The target is the ribonuclease P protein component from an Acidobacteriota bacterium.

Target sequence: MPSHRLPPLRRIRRRDEFQHVFDQGRRVHGRYFTLVAAPNGGPSDRLGIVASRKIGGAVTRNRAKRLIREMFRRYTDSSSHPRSSRADIVVIPRAGMTEVAFDELVKDFEGSLGRIVRSSIS

Starting nanobody, numbered sequentially along the chain: DVQLVESGGGSVQAGGSLRLSCAASGKPLSDYTMGWFRQAPGKEREGVAAGNWRRGKTYYADSVKGRFTVSLDNAENTVYLQMNSLKPEDTALYYCAAHDVEGDFWLVIILYDYWGQGTQVTVSS

Structure prediction before any mutation:
Amino acid sequence: MPSHRLPPLRRIRRRDEFQHVFDQGRRVHGRYFTLVAAPNGGPSDRLGIVASRKIGGAVTRNRAKRLIREMFRRYTDSSSHPRSSRADIVVIPRAGMTEVAFDELVKDFEGSLGRIVRSSIS
Amino acid sequence: DVQLVESGGGSVQAGGSLRLSCAASGKPLSDYTMGWFRQAPGKEREGVAAGNWRRGKTYYADSVKGRFTVSLDNAENTVYLQMNSLKPEDTALYYCAAHDVEGDFWLVIILYDYWGQGTQVTVSS
């Protein structure tokens, strides 16, 4: 079986792109994350992560980012969203989330994201 | 954690000046992006000015640009907001706030984790 590759993770990179999401986006406060999302009009959802030093040192912040990227990858792989409803999504991890079981993080992340995206397209 | 305490508010006539102070305990303010926000009665809290002195950068809302100046005194661990040419629309409760997210995120209220209690500024015509 040839190696299975995950799709490339799409990332928000520029400050003005983050600023647009913060200015125009809808917010949902989950148990372990705050999510802000705005429609992007493009072909795919994109992820931005804003991790404060409050959640921990560099190792902890990098772990938070890796967990969030994995959850986003799973979401985009299984998403049935119409192409016109694609969003730029900024995730702000809360302190302590790196100590939480991954399945519980996934439940919270997907529940919160579903609330943002469904509201945007209906 | 850092604790922030504002002072220097008061009443002044239009055209006057005030200097607000935001003193901190716990950690050096030079490690943070510091922001000043304000809230007038019946309005949403809005960003006024911000600074990050490790990066040597400041940012101002258009409504205060040229009139307000933000600065840091490292020795006193205090951030100042110098407000000149004050107008009645500057009347508000002013808050000092801090965040430590890397990047040029100035007046993005959701990113600010640490807040003072606020100091009132009243500008009479």
């Amino acid at each position: 079986m040839p190696s299975h590759r995950l799709p490339p993770l799409r990332r928000i990179r520029r400050r003005d792109e983050f600023q647009h999401v913060f200015d125009q986006g809808r917010r949902v406060h989950g148990r372990y994350f705050t999510l802000v999302a705005a429609p992007n009009g493009g072909p795919s959802d994109r992820l931005g992560i804003v991790a404060s030093r409050k959640i921990g040192g560099a190792v902890t912040r990098n772990r938070a980012k890796r967990l969030i990227r994995e959850m986003f990858r799973r979401y985009t792989d299984s998403s049935s969203h119409p192409r016109s409803s694609r969003a730029d999504i900024v995730v702000i991890p809360r302190a302590g989330m790196t100590e939480v079981a991954f399945d519980e993080l996934v439940k919270d992340f997907e529940g919160s994201l579903g609330r943002i995206v469904r509201s945007s397209i209906s | 954690d850092v604790q922030l305490v504002e002072s220097g508010g008061g009443s002044v006539q239009a055209g006057g000046s005030l200097r607000l102070s935001c003193a901190a305990s716990g950690k050096p303010l030079s490690d943070y992006t510091m922001g000043w926000f304000r809230q007038a009665p019946g309005k949403e809290r809005e960003g006024v000015a911000a600074g990050n002195w490790r990066r040597g950068k400041t940012y101002y809302a258009d409504s205060v640009k040229g009139r307000f100046t933000v600065s840091l005194d490292n020795a006193e661990n205090t951030v100042y907001l110098q407000m000149n040419s004050l107008k009645p629309e500057d009347t508000a409760l002013y808050y000092c706030a801090a965040h430590d997210v890397e990047g040029d995120f100035w007046l993005v209220i959701i990113l600010y984790d640490y807040w003072g209690q606020g100091t009132q500024v009243t500008v009479s015509s």

Every structure and binding effect described here is computed, and none has been measured.

Trial 1 pairs V101I with W106H in the nanobody's CDR3 and is predicted to impair binding. The first substitution lengthens a branched hydrophobic side chain, while the second trades a large aromatic ring for a smaller, polar one. Neither the starting design nor the variant has a reliable position on the target, so contacts cannot explain the loss.

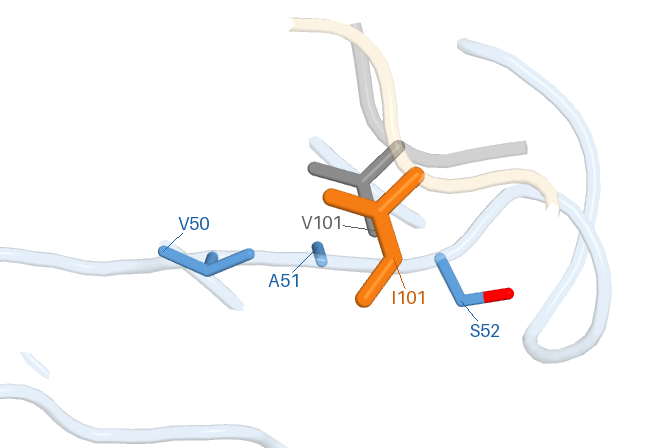
V101I near target V50, A51 and S52, with the old side chain in gray, the new one in orange and target residues in blue. Only one of the repeated predictions is pictured each time, with dashes for its possible hydrogen bonds; a bond that most other predictions lack is treated as absent in the text.

Trial 2 makes the single CDR3 substitution F105Y, which is predicted to impair binding. The placement stays uncertain, but the only chemical difference is a hydroxyl on the ring, suggesting that added polarity or length is unwelcome here.

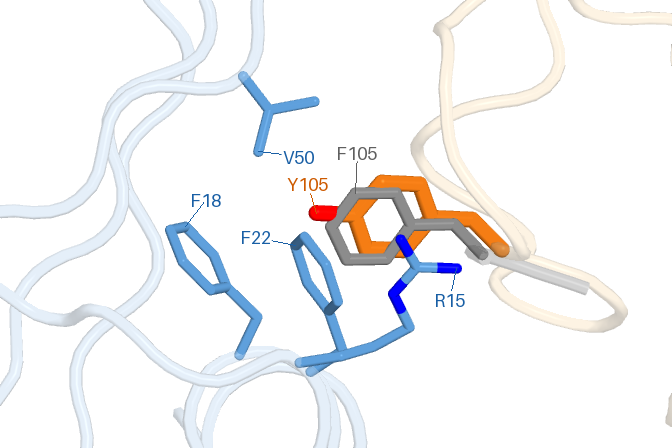
F105Y with target R15, F18, F22 and V50.

In trial 3, D104Y in CDR3 is expected to impair binding. A short acid gives way to a bulky neutral ring. Losing negative charge may be costly against a target so rich in arginine and lysine, although there are no dependable contacts to support that reading.

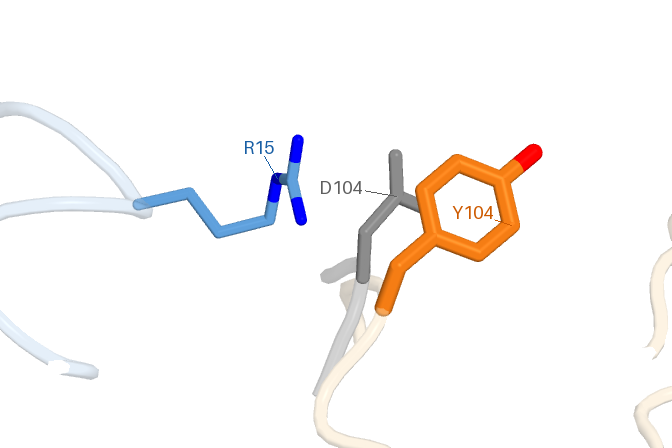
D104Y beside target R15.

Trial 4 combines Y32L in CDR1 with I110M in CDR3, and the prediction is impaired binding. One removes an aromatic ring and its hydroxyl, and the other makes a hydrophobic side chain more flexible. The complex remains poorly defined, and their effects cannot be separated.

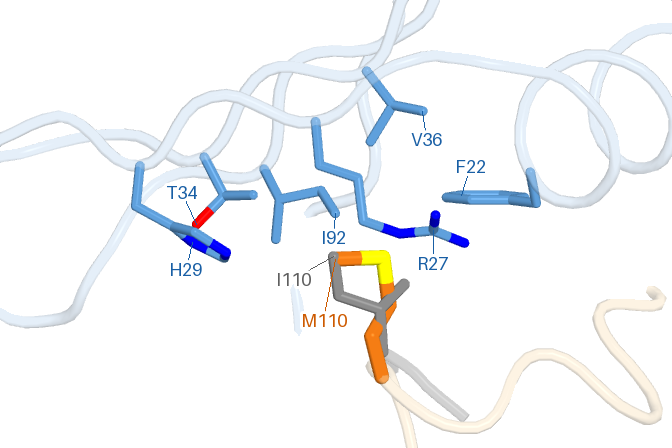
I110M with target F22, R27, V36 and I92.

The CDR3 substitutions of trial 5, I110H and Y114T, are predicted to impair binding. They put a polar ring at 110 and remove an aromatic one at 114. No trustworthy interface emerges to show which matters.

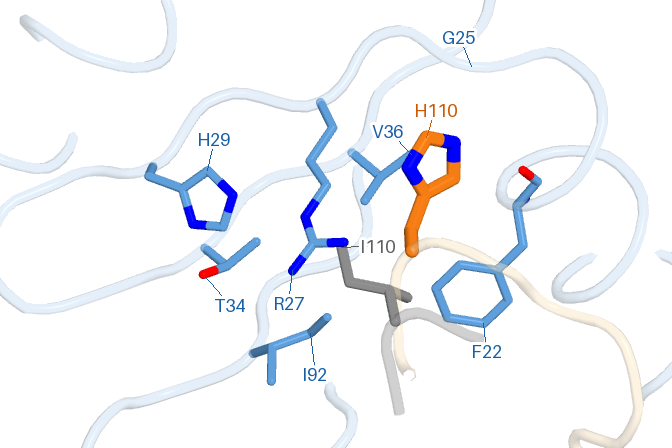
I110H among target F22, R27, H29 and I92.

Trial 6 brings D100E, L111D and D113K into CDR3 and is computed to impair binding. It lengthens one acid, replaces a hydrophobic residue with another acid and reverses the charge at 113. Any of these could be responsible, since the nanobody still has no settled placement.

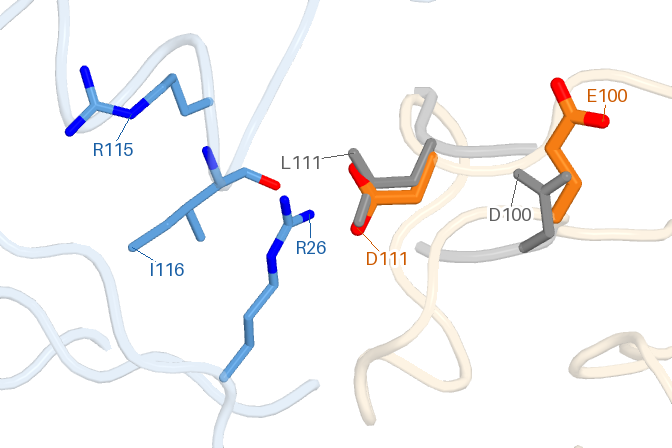
L111D and D100E with target R26, R115 and I116, the old binder superimposed on the new pose.

For trial 7, I110K alone is predicted to impair binding. Contacts are again unresolved, though a new positive charge could plausibly be repelled by this basic target.

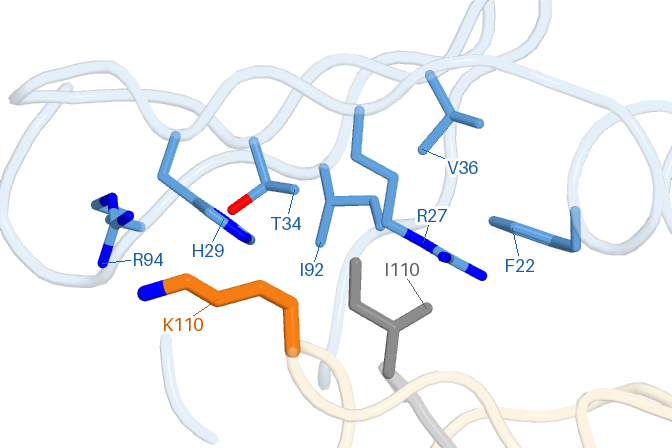
I110K near target F22, R27, H29 and R94.

With I110N and Y114W, trial 8 is also expected to impair binding. A small neutral amide at 110 and a larger ring at 114 leave the docking ambiguous, with no structural explanation for the result. The starting sequence is still the best design so far.

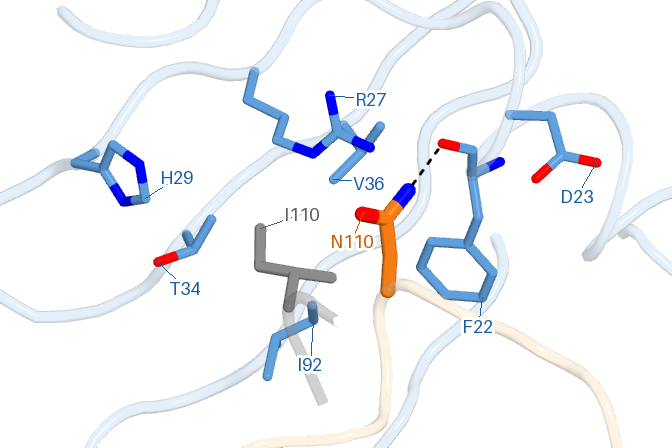
I110N with target F22, D23, R27 and I92.

Trial 9 introduces D113S in CDR3, which is predicted to improve binding. The nanobody now takes a defined position, with its F105 against the target's helical F18 and F22, and its L111 against target F22, V50 and I92. The new serine itself only grazes target K54, so its contacts do not account for the gain. The effect may be indirect, perhaps through the shape of the loop. This variant becomes the best design so far.

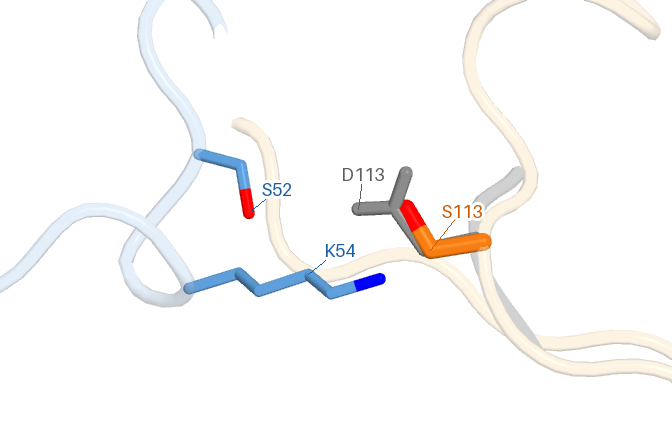
D113S beside target S52 and K54.

Trial 10 adds F105T, V108Y and Y114V, all in CDR3, and is predicted to impair binding severely. In the best design so far, F105 rests on target F18 and F22, V108 also leans on F22, and Y114 brushes K54. The variant loses that defined arrangement. Threonine probably covers too little of the aromatic patch, and tyrosine may crowd the space valine fills, but neither idea is tested separately.

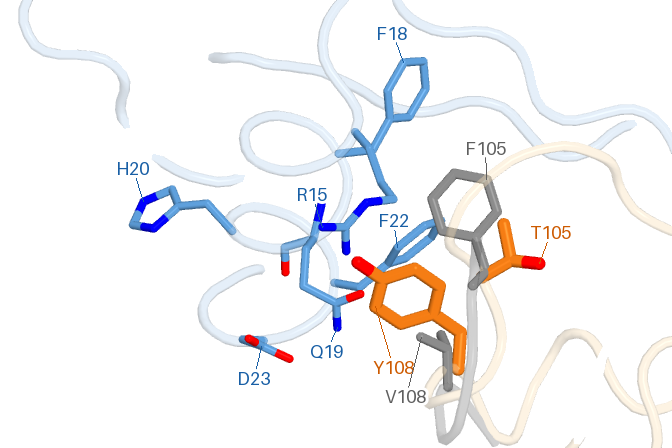
V108Y and F105T with target F18, Q19, F22 and D23, the variant superimposed on the earlier design's pose.

In trial 11, D31P in CDR1, R54M in CDR2 and F105Y in CDR3 together are computed to impair binding greatly. Beforehand, the backbone of nanobody residue 31 hydrogen bonds to target R53, nanobody R54 sits near that same positive charge, and F105 meets target F18 and F22. Afterward, no placement is reliable. Methionine should relieve the repulsion, but proline constrains the backbone, and tyrosine brings a hydroxyl to a hydrophobic patch. F105Y is a reasonable suspect given trial 2, although the blame may be shared.

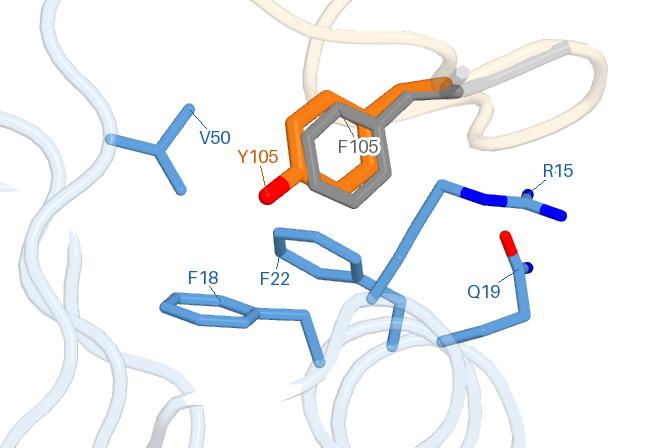
F105Y with target R15, F18, Q19 and F22.

Trial 12 makes the CDR3 substitutions D100S, I110D and S113D, which are predicted to improve binding. At 110, isoleucine lies against target F22 and the strand residue R27. Aspartate gives up F22 but stays against R27 and forms a salt bridge with it, a pairing unavailable to the methionine, histidine, lysine and asparagine tried earlier.

At 100, serine keeps aspartate's contact with target R53 and the hydrogen bond to its backbone, but drops the bond to target S52. That loop serine now bonds to the restored D113, which also sits more fully against target K54. Nanobody F105 additionally reaches target R15, and Y114 settles against K54. The apparent exchange of partners at S52 suggests that the best residue at 113 depends on the rest of the loop. No substitution can take sole credit, and all three carry forward in the best design so far.

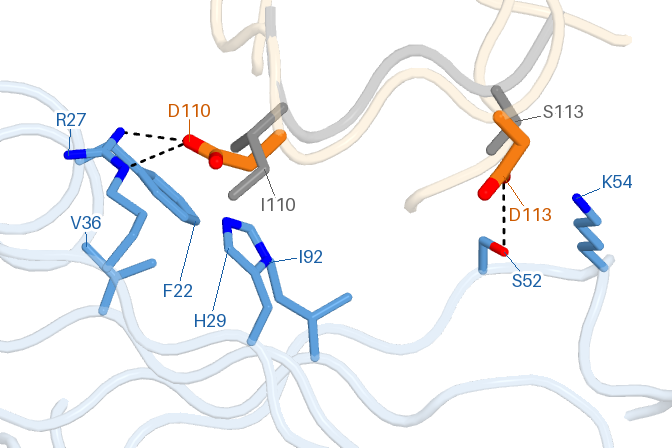
I110D and S113D with target F22, R27, S52 and K54.

Trial 13 applies D31T in CDR1 with S100D and D110I in CDR3, and a large impairment of binding is predicted. Isoleucine cannot make the salt bridge to target R27, and the R53 contacts of nanobody residues 31 and 100 are no longer resolved as the whole placement becomes uncertain. This variant is simply the starting sequence plus D31T, consistent with S100, D110 or both helping to hold the interface together.

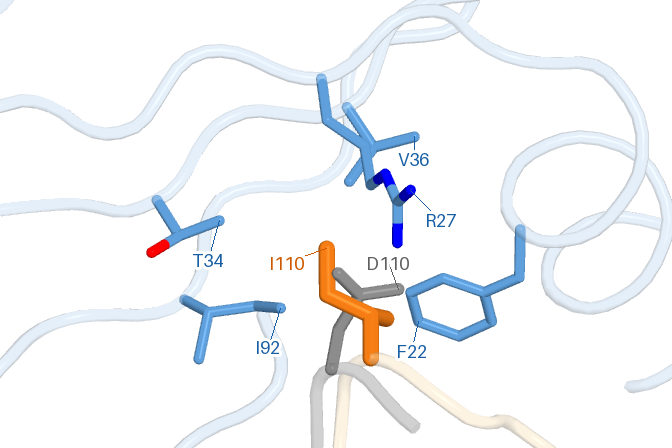
D110I near target F22, R27, V36 and I92.

In trial 14, W106H in CDR3 is predicted to leave binding essentially unchanged. Tryptophan has no persistent contact with the target, whereas histidine lies against the helical Q19 and hydrogen bonds to it through the nanobody backbone. An added contact does not necessarily bring a net gain, and the trial 12 variant remains the best design so far.

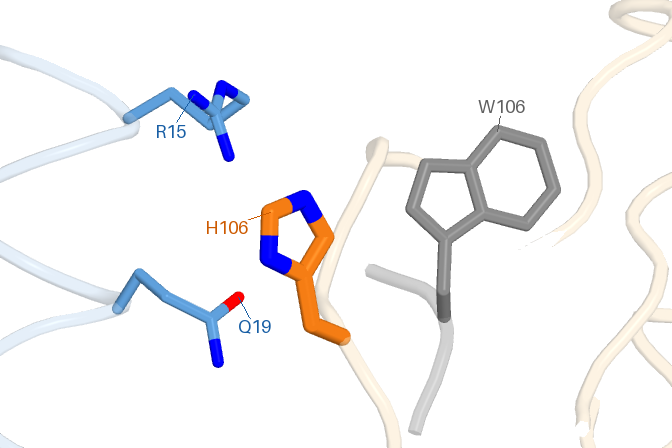
W106H with target R15 and Q19.

Trial 15 couples Y32F in CDR1 with L111F in CDR3 and is expected to impair binding sharply. Y32 only skims target R53, while L111 nestles among target F22 and the strand residues V50 and I92. The variant has no dependable interface. A rigid, larger ring may fit poorly where leucine sits, though the missing hydroxyl at 32 could also contribute.

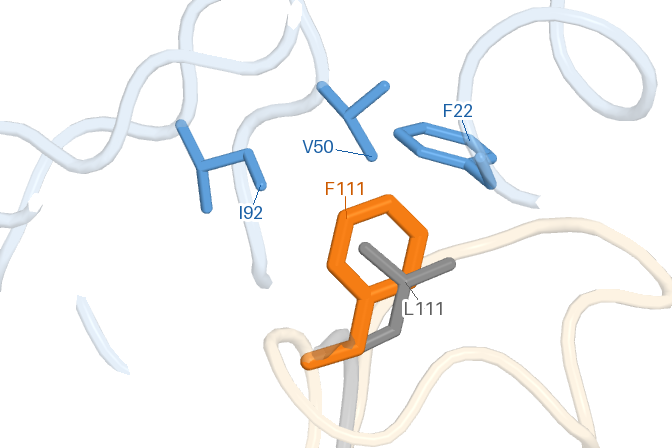
L111F among target F22, V50 and I92.

Trial 16 combines D31T in CDR1 with W106H in CDR3, and the pair is predicted to improve binding. Threonine preserves the hydrogen bond to target R53, which uses the nanobody backbone and so does not require aspartate. Histidine again replaces a tryptophan lacking steady contacts and engages target Q19 as in trial 14. Since W106H alone makes little difference, D31T appears to tip the balance in this setting, although its unchanged contact does not explain why. Both substitutions are kept.

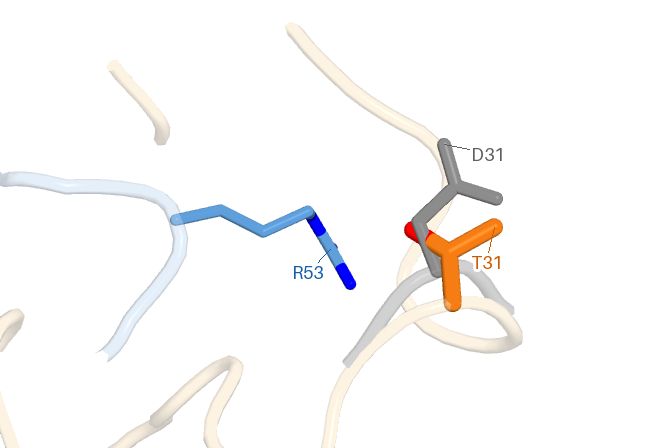
D31T beside target R53.

The trial 16 variant is the best design overall, with a confidently modelled interface and far better predicted binding than the start. It carries D31T, D100S, W106H and I110D, with position 113 back at its original aspartate.

Final nanobody sequence: DVQLVESGGGSVQAGGSLRLSCAASGKPLSTYTMGWFRQAPGKEREGVAAGNWRRGKTYYADSVKGRFTVSLDNAENTVYLQMNSLKPEDTALYYCAAHSVEGDFHLVIDLYDYWGQGTQVTVSS

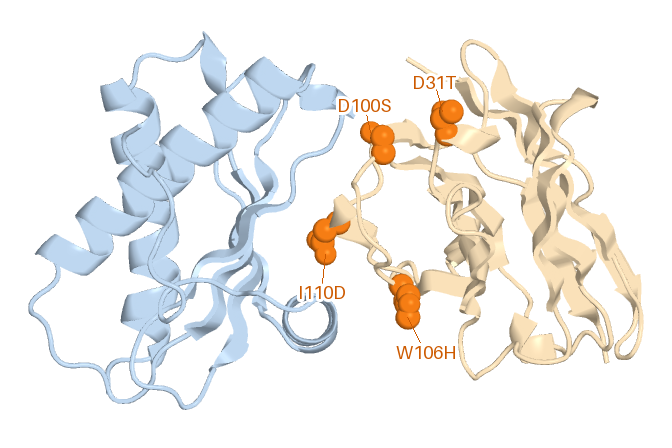
The whole final complex, with the target in pale blue, the binder in pale orange and side chains that differ from the start as orange spheres.

The predictions favor a CDR3 that covers the target's hydrophobic patch and pairs polar groups with its basic rim. Nanobody F105 supplies a plain aromatic ring for target R15, F18 and F22. Aliphatic side chains complete the cover, with V108 on target F22, L111 on F22, V50 and I92, and V101 on V50 and S52.

Around that center, the favored design has aspartate at 110 for target R27, a small serine at 100 for R53, and aspartate at 113 for S52 and K54, with Y114 also against K54. These choices at 100, 110 and 113 are supported as a set. The nanobody backbone at T31, D104 and H106 hydrogen bonds to target R53, R15 and Q19 respectively, so loop shape probably matters as well, and T31 and H106 are best kept together.

The predictions argue against tyrosine at 104 or 105 and lysine at 110, each tested alone in the starting design. With less certainty, because they appear only in combinations, they also discourage proline at 31, a small residue at 105, bulky rings at 108 or 111, and replacing Y32 or Y114. Nanobody R54 remains close to target R53, and whether removing that like-charge pairing alone would help is untested.